# Nanobody recognition of a bacterial GIY-YIG domain protein

The target is a bacterial GIY-YIG domain-containing protein.

Target sequence: MCSNWSVYLIRTAQGALYCGITTDVERRFQEHQQGGRKAAKALRGRTPLQLVFTHAGISRLQALQLEYRIKQLSKSQKEALVTGSLRAAQLLPGDKCSG

Starting nanobody, numbered sequentially along the chain: EVQLVESGGGLVQPGGSLRLSCAASGRTFSAIVMAWYRQAPGKGRELVAGIISGRYIVYADSVKGRFTISRDNAKNTLYLQMNSLRPEDTAVYYCVAKTLVLSSSNGSAFEPKFYWGQGTLVTVSS

Co-folded model of the target and the binder:
């Protein structure tokens, strides 16, 4: 039960990439899409949104580490995550919780 | 749910040009990435060019300046214009679409799904 977290990327209408973590990507994305108080402030007014990347099956600690590392990436590196040219596992210094 | 059919491959001399087409059908509006991959004999598949979120274009360094990817949304068709072809461009070229699908394995996680066409052979030889 150590691996119910996910890292995700959302593309905004303006083309920016937002990185977040959650235990339920579908619920969290719908919260962002709806734009209410549960939506991230950074995504307010930036609809339509598109979910473009997920990496599931990780611990909370791994999700936090990945979120930090992904936010440090250049735009081109974030786009490489979306295409699959860069894999999220390559950004962690260790293994996934259930390897 | 996405079907991809490539065409336009063939034999061409070095320095020549070809235009590949990929007819897409199904739930293509949900595709995050539409791309061309290639696989040379004895090698792995590599990304050649891609359109991300319908507007961001990427190229492999080896084809930059020679190949152009484009998309006709009305015809639901992806193109690869290949100019100044070299023998090392010889490969099977695949049209690829990436979507995200809901998985039940980790609550409500989305998982990537890649759809591949059958491939079209490009041979660059004198």
């Amino acid at each position: 039960m150590c691996s119910n977290w996910s890292v995700y990327l959302i593309r905004t209408a303006q083309g920016a990439l937002y990185c977040g973590i959650t235990t339920d990507v579908e619920r969290r994305f719908q919260e962002h899409q709806q734009g209410g108080r549960k939506a991230a402030k950074a995504l307010r007014g930036r609809t339509p949104l598109q979910l473009v990347f997920t990496h599931a099956g990780i611990s909370r600690l791994q999700a936090l580490q990945l979120e930090y590392r992904i936010k440090q990436l250049s735009k081109s590196q974030k786009e490489a995550l979306v295409t699959g040219s860069l894999r999220a596992a390559q950004l962690l210094p260790g293994d996934k919780c259930s390897g | 749910e996405v079907q991809l059919v490539e065409s336009g491959g063939g034999l061409v001399q070095p320095g020549g040009s070809l235009r590949l087409s990929c007819a897409a059908s199904g739930r293509t509006f949900s595709a995050i990435v539409m791309a061309w991959y290639r696989q040379a004999p004895g090698k792995g598949r590599e990304l050649v060019a891609g359109i991300i979120s319908g507007r961001y274009i990427v190229y492999a360094d080896s084809v930059k300046g020679r190949f152009t990817i484009s998309r006709d949304n009305a015809k639901n068709t992806l193109y690869l214009q290949m100019n100044s072809l070299r023998p090392e461009d010889t490969a099977v070229y695949y049209c690829v679409a990436k979507t995200l699908v809901l998985s039940s394995s980790n609550g409500s996680a989305f998982e990537p799904k890649f759809y591949w066409g059958q491939g079209t052979l490009v041979t660059v030889s004198s």

All structures and binding effects here are computed predictions that only experiments could confirm.

## The CDR1 and CDR2 contacts

The first candidate carries V33Y and S53T. In the starting binder, Val33 rests against target Val82 and Thr83, while Ser53 hydrogen-bonds to target Arg11 and Gln50. The result is a predicted loss. No reliable pose emerges, so crowding by the larger side chains is only a possible explanation.

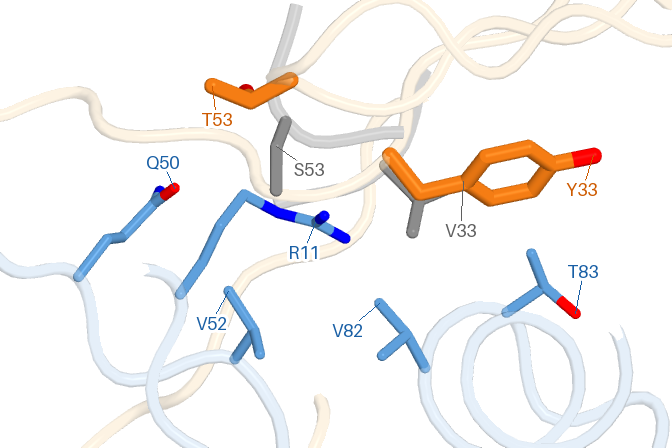
S53T and V33Y near target Arg11, Gln50, Val82 and Thr83, with old side chains gray, new ones orange and target residues blue. Throughout, dashed lines are the polar contacts of just the one model drawn; the description keeps to bonds found in a majority of the models.

Again from the start, S53V removes the same serine's hydroxyl, and S108N replaces a CDR3 serine lying against target Asp24. The pair is expected to reduce affinity. The binding geometry is uncertain, but valine cannot supply the serine's hydrogen bonds, a plausible cost.

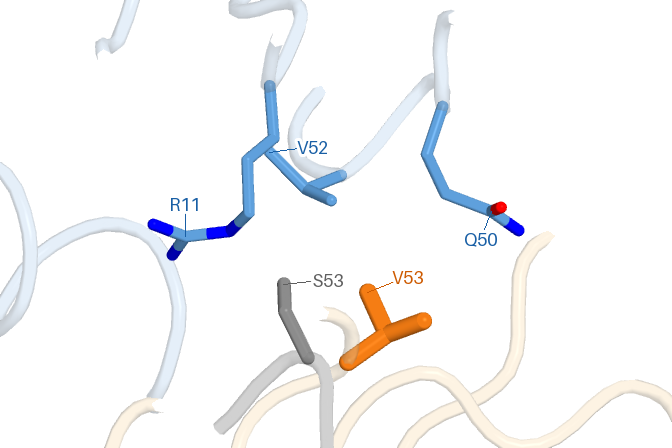
S53V beside target Arg11, Gln50 and Val52.

## CDR3 along the target strand

N106M changes a binder residue with no lasting target contact. F110Y alters a ring that lies against target Val25, Glu26 and Leu51, in a residue whose backbone hydrogen-bonds to target Thr54. The predicted effect is positive, and this candidate becomes the current lead. Tyr110 preserves those interactions and adds packing against Thr54, while Met106 finds no steady partner. Tyrosine may suit this partly polar patch, though the two contributions cannot be separated.

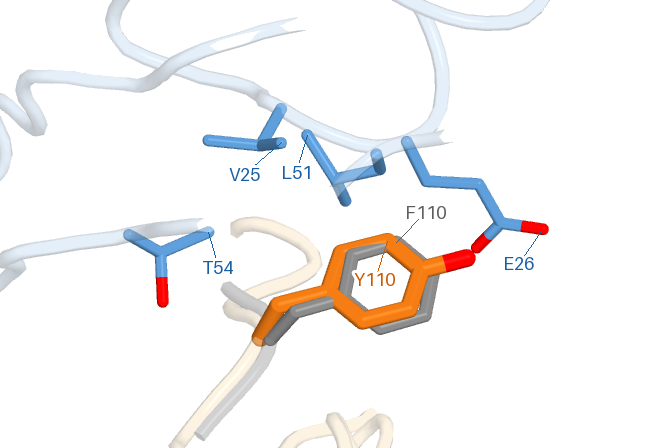
F110Y among target Val25, Glu26, Leu51 and Thr54.

Next come S108K and P112Q. In the current lead, Ser108 only grazes target Asp24, Val25 and Glu26, and Pro112 brushes target Thr54. The pair is expected to enhance affinity, and both mutations are carried forward. Gln112 packs against target Phe53 and hydrogen-bonds to the Thr54 backbone, whereas Lys108 remains peripheral. Binder Phe114 also reaches target Gly84, although Leu100 loses touch with target Phe53. The glutamine amide, able to donate a hydrogen bond as proline cannot, is a likely contributor.

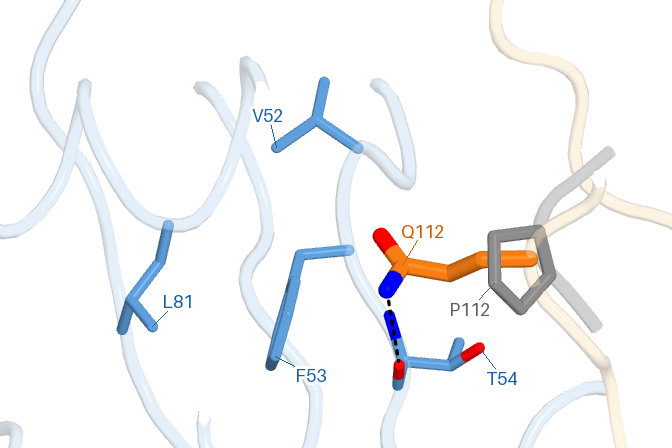
P112Q with target Val52, Phe53, Thr54 and Leu81.

## Around target Arg11, Gln50 and Thr83

V33Y now appears with S53F, replacing the binder valine against target Val82 and Thr83 and the serine bonded to target Arg11 and Gln50. A large predicted loss follows. The complex cannot be placed with confidence; two aromatic rings may simply not fit where small residues sit.

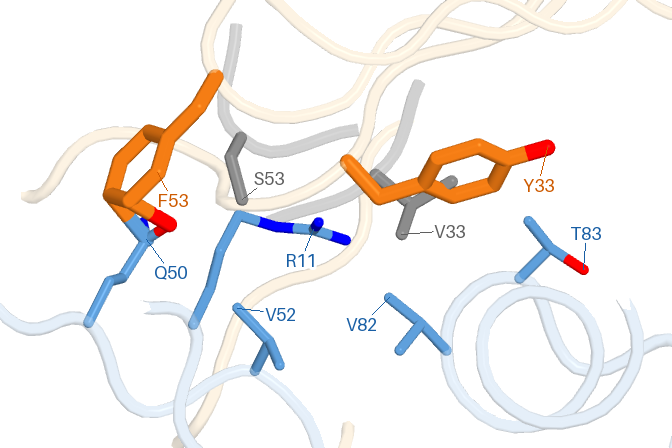
S53F and V33Y near target Arg11, Gln50, Val82 and Thr83.

I32V shortens a CDR1 side chain touching target Gln50 and Val52, while I52R replaces a CDR2 isoleucine against target Glu79 and Thr83. The predicted effect is strongly negative. There is no dependable pose to interpret, but a long, charged arginine may disrupt compact packing even with a glutamate nearby.

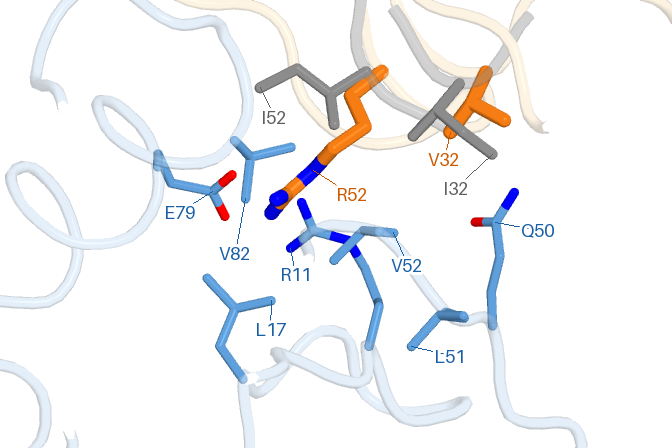
I52R and I32V overlaid on the earlier design's pose, near target Arg11, Gln50, Val52 and Glu79.

Another candidate combines I52H and S53D, changing both the binder's packing against target Glu79 and Thr83 and its hydrogen bonds to target Arg11 and Gln50. It is expected to reduce affinity sharply. His52 bonds to Arg11 but gives up the isoleucine's contacts, and Asp53 merely rests against Gln50, forming no salt bridge with Arg11. The new bond apparently cannot repay what is lost.

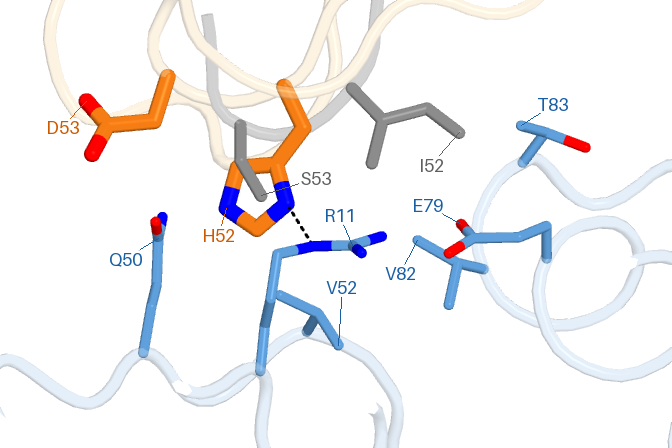
I52H and S53D with target Arg11, Gln50, Glu79 and Thr83.

S53A and R55A trim two CDR2 side chains: the serine bonded to target Arg11 and Gln50, and an arginine bonded to the backbone of target Ala13. The outcome is a predicted loss. Ala53 scarcely reaches the serine's partners, Ala55 has no stable contact, and binder Tyr56 replaces Ile52 against target Glu79. The missing hydrogen bonds are the likely cost.

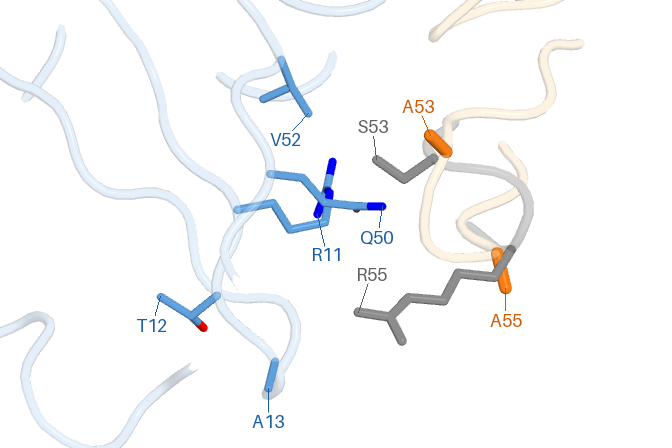
S53A and R55A near target Arg11, Thr12, Ala13 and Gln50.

S53F is then paired with Q112N. Binder Ser53 bonds to target Arg11 and Gln50, while Gln112 engages target Phe53 and the Thr54 backbone. Predicted affinity falls steeply. Asn112 retains the glutamine's interactions, but the new phenylalanine trades hydrogen bonds for packing against target Gln50 and Val52, and binder Ile52 loses contact with target Glu79. This pattern points to position 53 without isolating it.

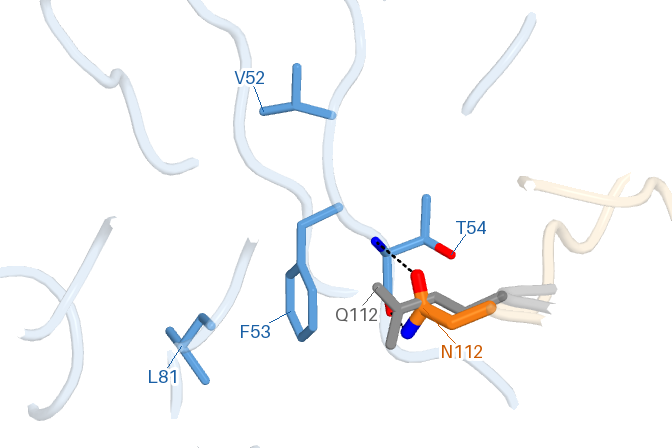
Q112N beside target Val52, Phe53, Thr54 and Leu81.

In CDR1, I32Y and V33Q replace the isoleucine against target Gln50 and Val52 and the valine against target Val82 and Thr83. The predicted loss is large. No trustworthy pose results; larger, more polar side chains may be a poor match for surfaces built around target valines.

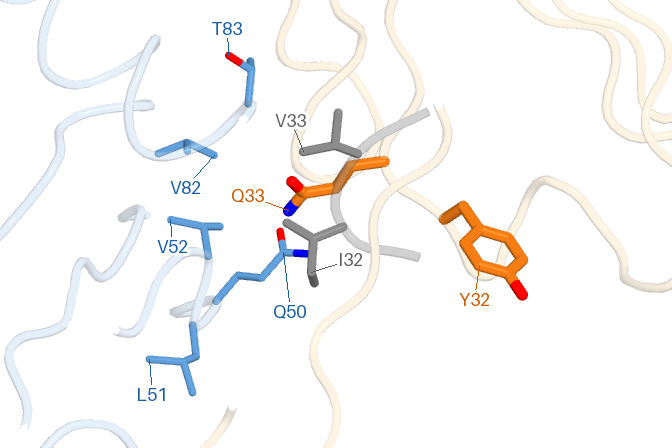
V33Q and I32Y with target Gln50, Val52, Val82 and Thr83.

R55W and Y56Q alter neighbors in CDR2, where Arg55 bonds to the backbone of target Ala13 and Tyr56 lies against target Arg11 and Gly15. The predicted effect is negative. Trp55 touches Gly15 and Gln56 hydrogen-bonds to target Arg11 and Glu79, while binder Ile52 parts from Glu79. The original packing may be worth more than these polar contacts, which must compete with water.

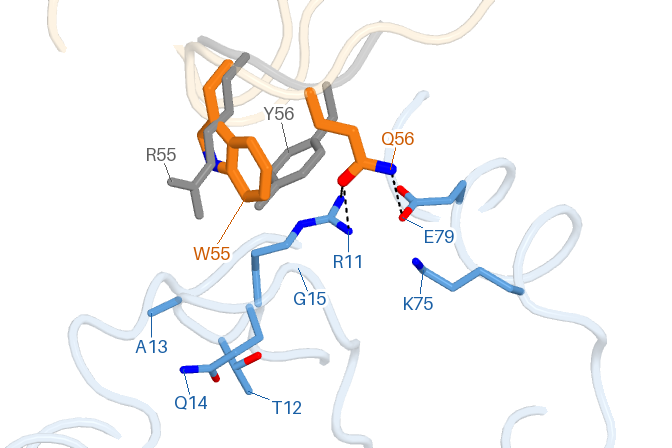
Y56Q and R55W near target Arg11, Ala13, Gly15 and Glu79.

S53V returns alongside K108Y, replacing the binder serine bonded to target Arg11 and Gln50 and a lysine that skims target Asp24 and Val25. The combination is expected to reduce affinity. Val53 touches Gln50 without a hydrogen bond, Tyr108 stays marginal, and binder Tyr56 takes over from Ile52 at target Glu79. Removal of the serine hydroxyl is again a reasonable explanation.

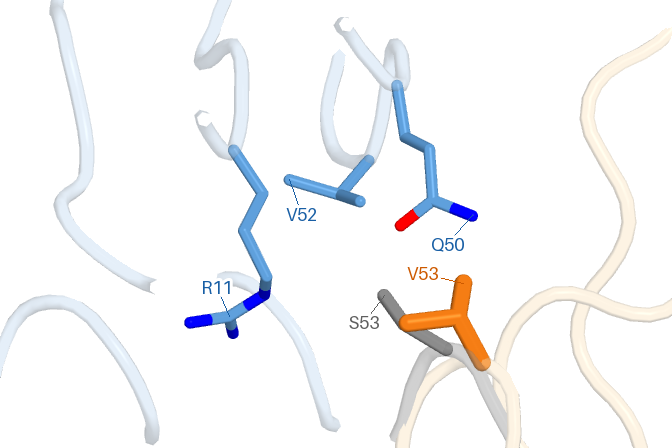
S53V with target Arg11, Gln50 and Val52.

## CDR3 and the neighboring CDR1 contacts

L100N replaces a binder leucine against target Leu51 and Val52. Its companion, Y110W, enlarges a residue that packs against target Val25, Glu26, Leu51 and Thr54 and hydrogen-bonds to Glu26 and, through its backbone, Thr54. Together they give a large predicted loss. Asn100 bonds to the Leu51 backbone in place of the leucine's packing, and Trp110 keeps only packing with Glu26 and Leu51. Reduced nonpolar contact at both positions probably contributes.

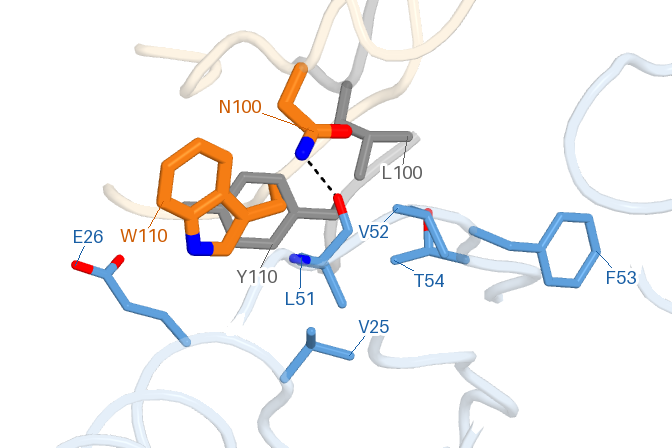
Y110W and L100N among target Val25, Glu26, Leu51, Val52 and Thr54.

I32V and L100V shorten two binder residues that meet target Val52, with Ile32 also touching target Gln50 and Leu100 target Leu51. Predicted affinity is essentially unchanged, and the current lead stays. Both valines keep those partners. Binder Tyr110 loses its packing and backbone bond with target Thr54 but reaches target Phe29, and binder Leu102 meets target Glu26. These shifts may offset one another. The tolerance of Val32 here also suggests that I52R drives the earlier loss with I32V.

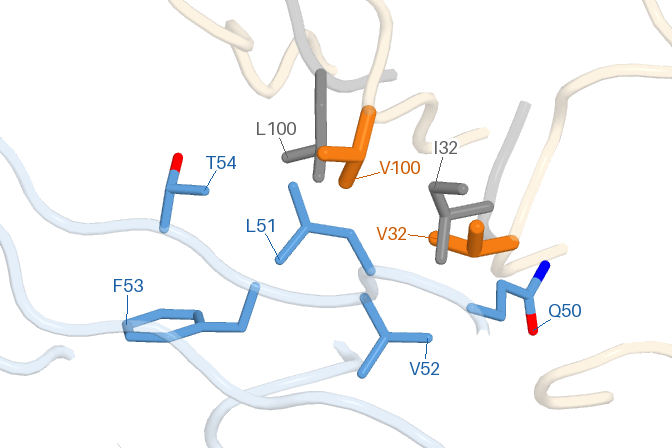
L100V and I32V along target Gln50, Leu51, Val52, Phe53 and Thr54.

G107P and K113I change two CDR3 residues that have no persistent contact with the target. A predicted gain results, and both join the current lead. Neither new residue makes a steady contact, but binder Met106 now packs against target Ala56, and Lys108 forms a backbone-to-backbone hydrogen bond with target Val25. The effect seems indirect: proline may restrict the loop to a favorable shape, though Ile113 could also contribute.

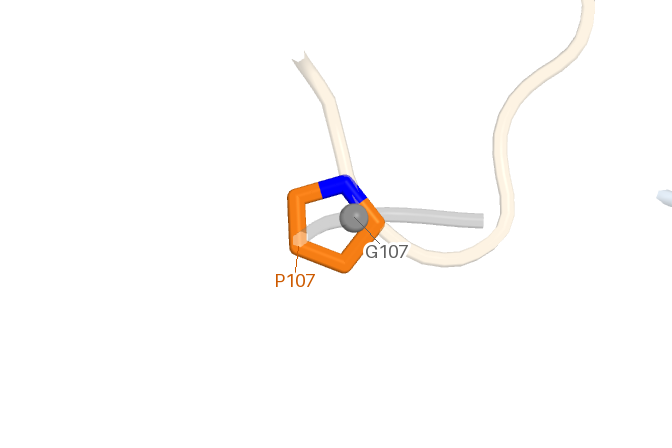
G107P, with no target residue close enough to be drawn.

V33E puts a charge at the binder position facing target Val82 and Thr83, while Y110H shrinks the ring against target Val25, Glu26, Leu51 and Thr54. The pair is expected to reduce affinity greatly. With no reliable pose, the cause is uncertain, but burying a carboxylate and losing aromatic surface could both be costly.

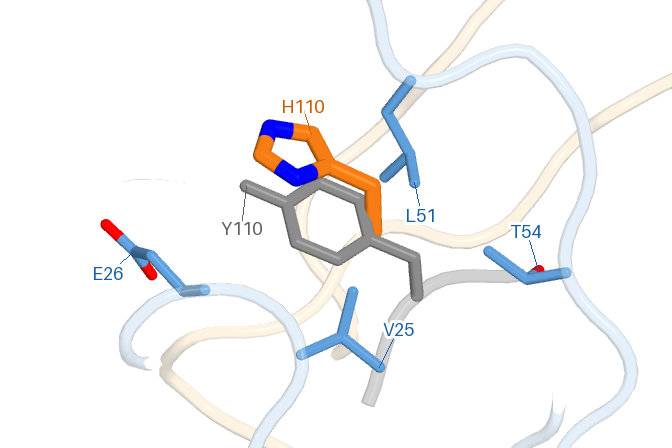
Y110H overlaid on the earlier design's pose, with target Val25, Glu26, Leu51 and Thr54.

## The whole interface

The best design carries N106M, G107P, S108K, F110Y, P112Q and K113I, all in CDR3. It has a confidently modelled interface and a large predicted gain over the start.

Final sequence: EVQLVESGGGLVQPGGSLRLSCAASGRTFSAIVMAWYRQAPGKGRELVAGIISGRYIVYADSVKGRFTISRDNAKNTLYLQMNSLRPEDTAVYYCVAKTLVLSSSMPKAYEQIFYWGQGTLVTVSS

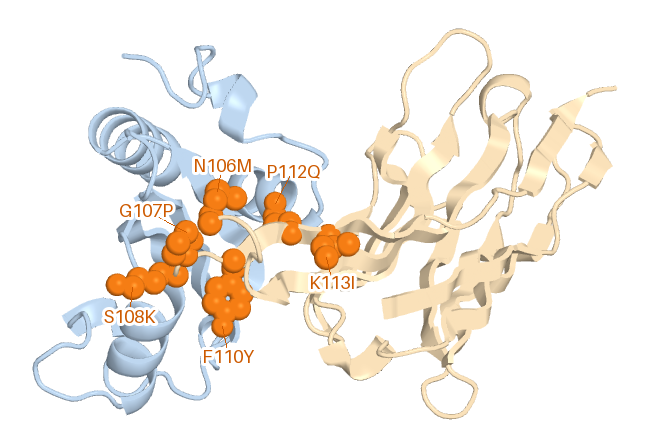
The final complex, with the target pale blue, the binder pale orange and side chains that differ from the start as orange spheres.

The predictions favor aliphatic binder residues at positions 32 and 100, around target Val52, and at 33 and 52, against the target helix bearing Glu79, Val82 and Thr83. Valine appears tolerated at 32 and 100. In CDR2 they favor Tyr56 against target Arg11 and Gly15, and a small hydrogen-bonding serine at 53 facing target Gln50. Every candidate that replaces this serine shows a predicted loss, although each has a second mutation. Binder Tyr37 and Lys98 bond to the target backbone, and Leu47 and Phe114 pack around target Thr83, but these positions are untested.

In CDR3, the favored arrangement places tyrosine at 110 between target Val25 and Leu51, and glutamine at 112 against target Phe53 and the Thr54 backbone, in a loop that brings Met106 and Lys108 onto the target. The paired mutations argue against bulky or charged replacements at binder positions 32, 33, 52 and 53, and against trading established packing for new hydrogen bonds.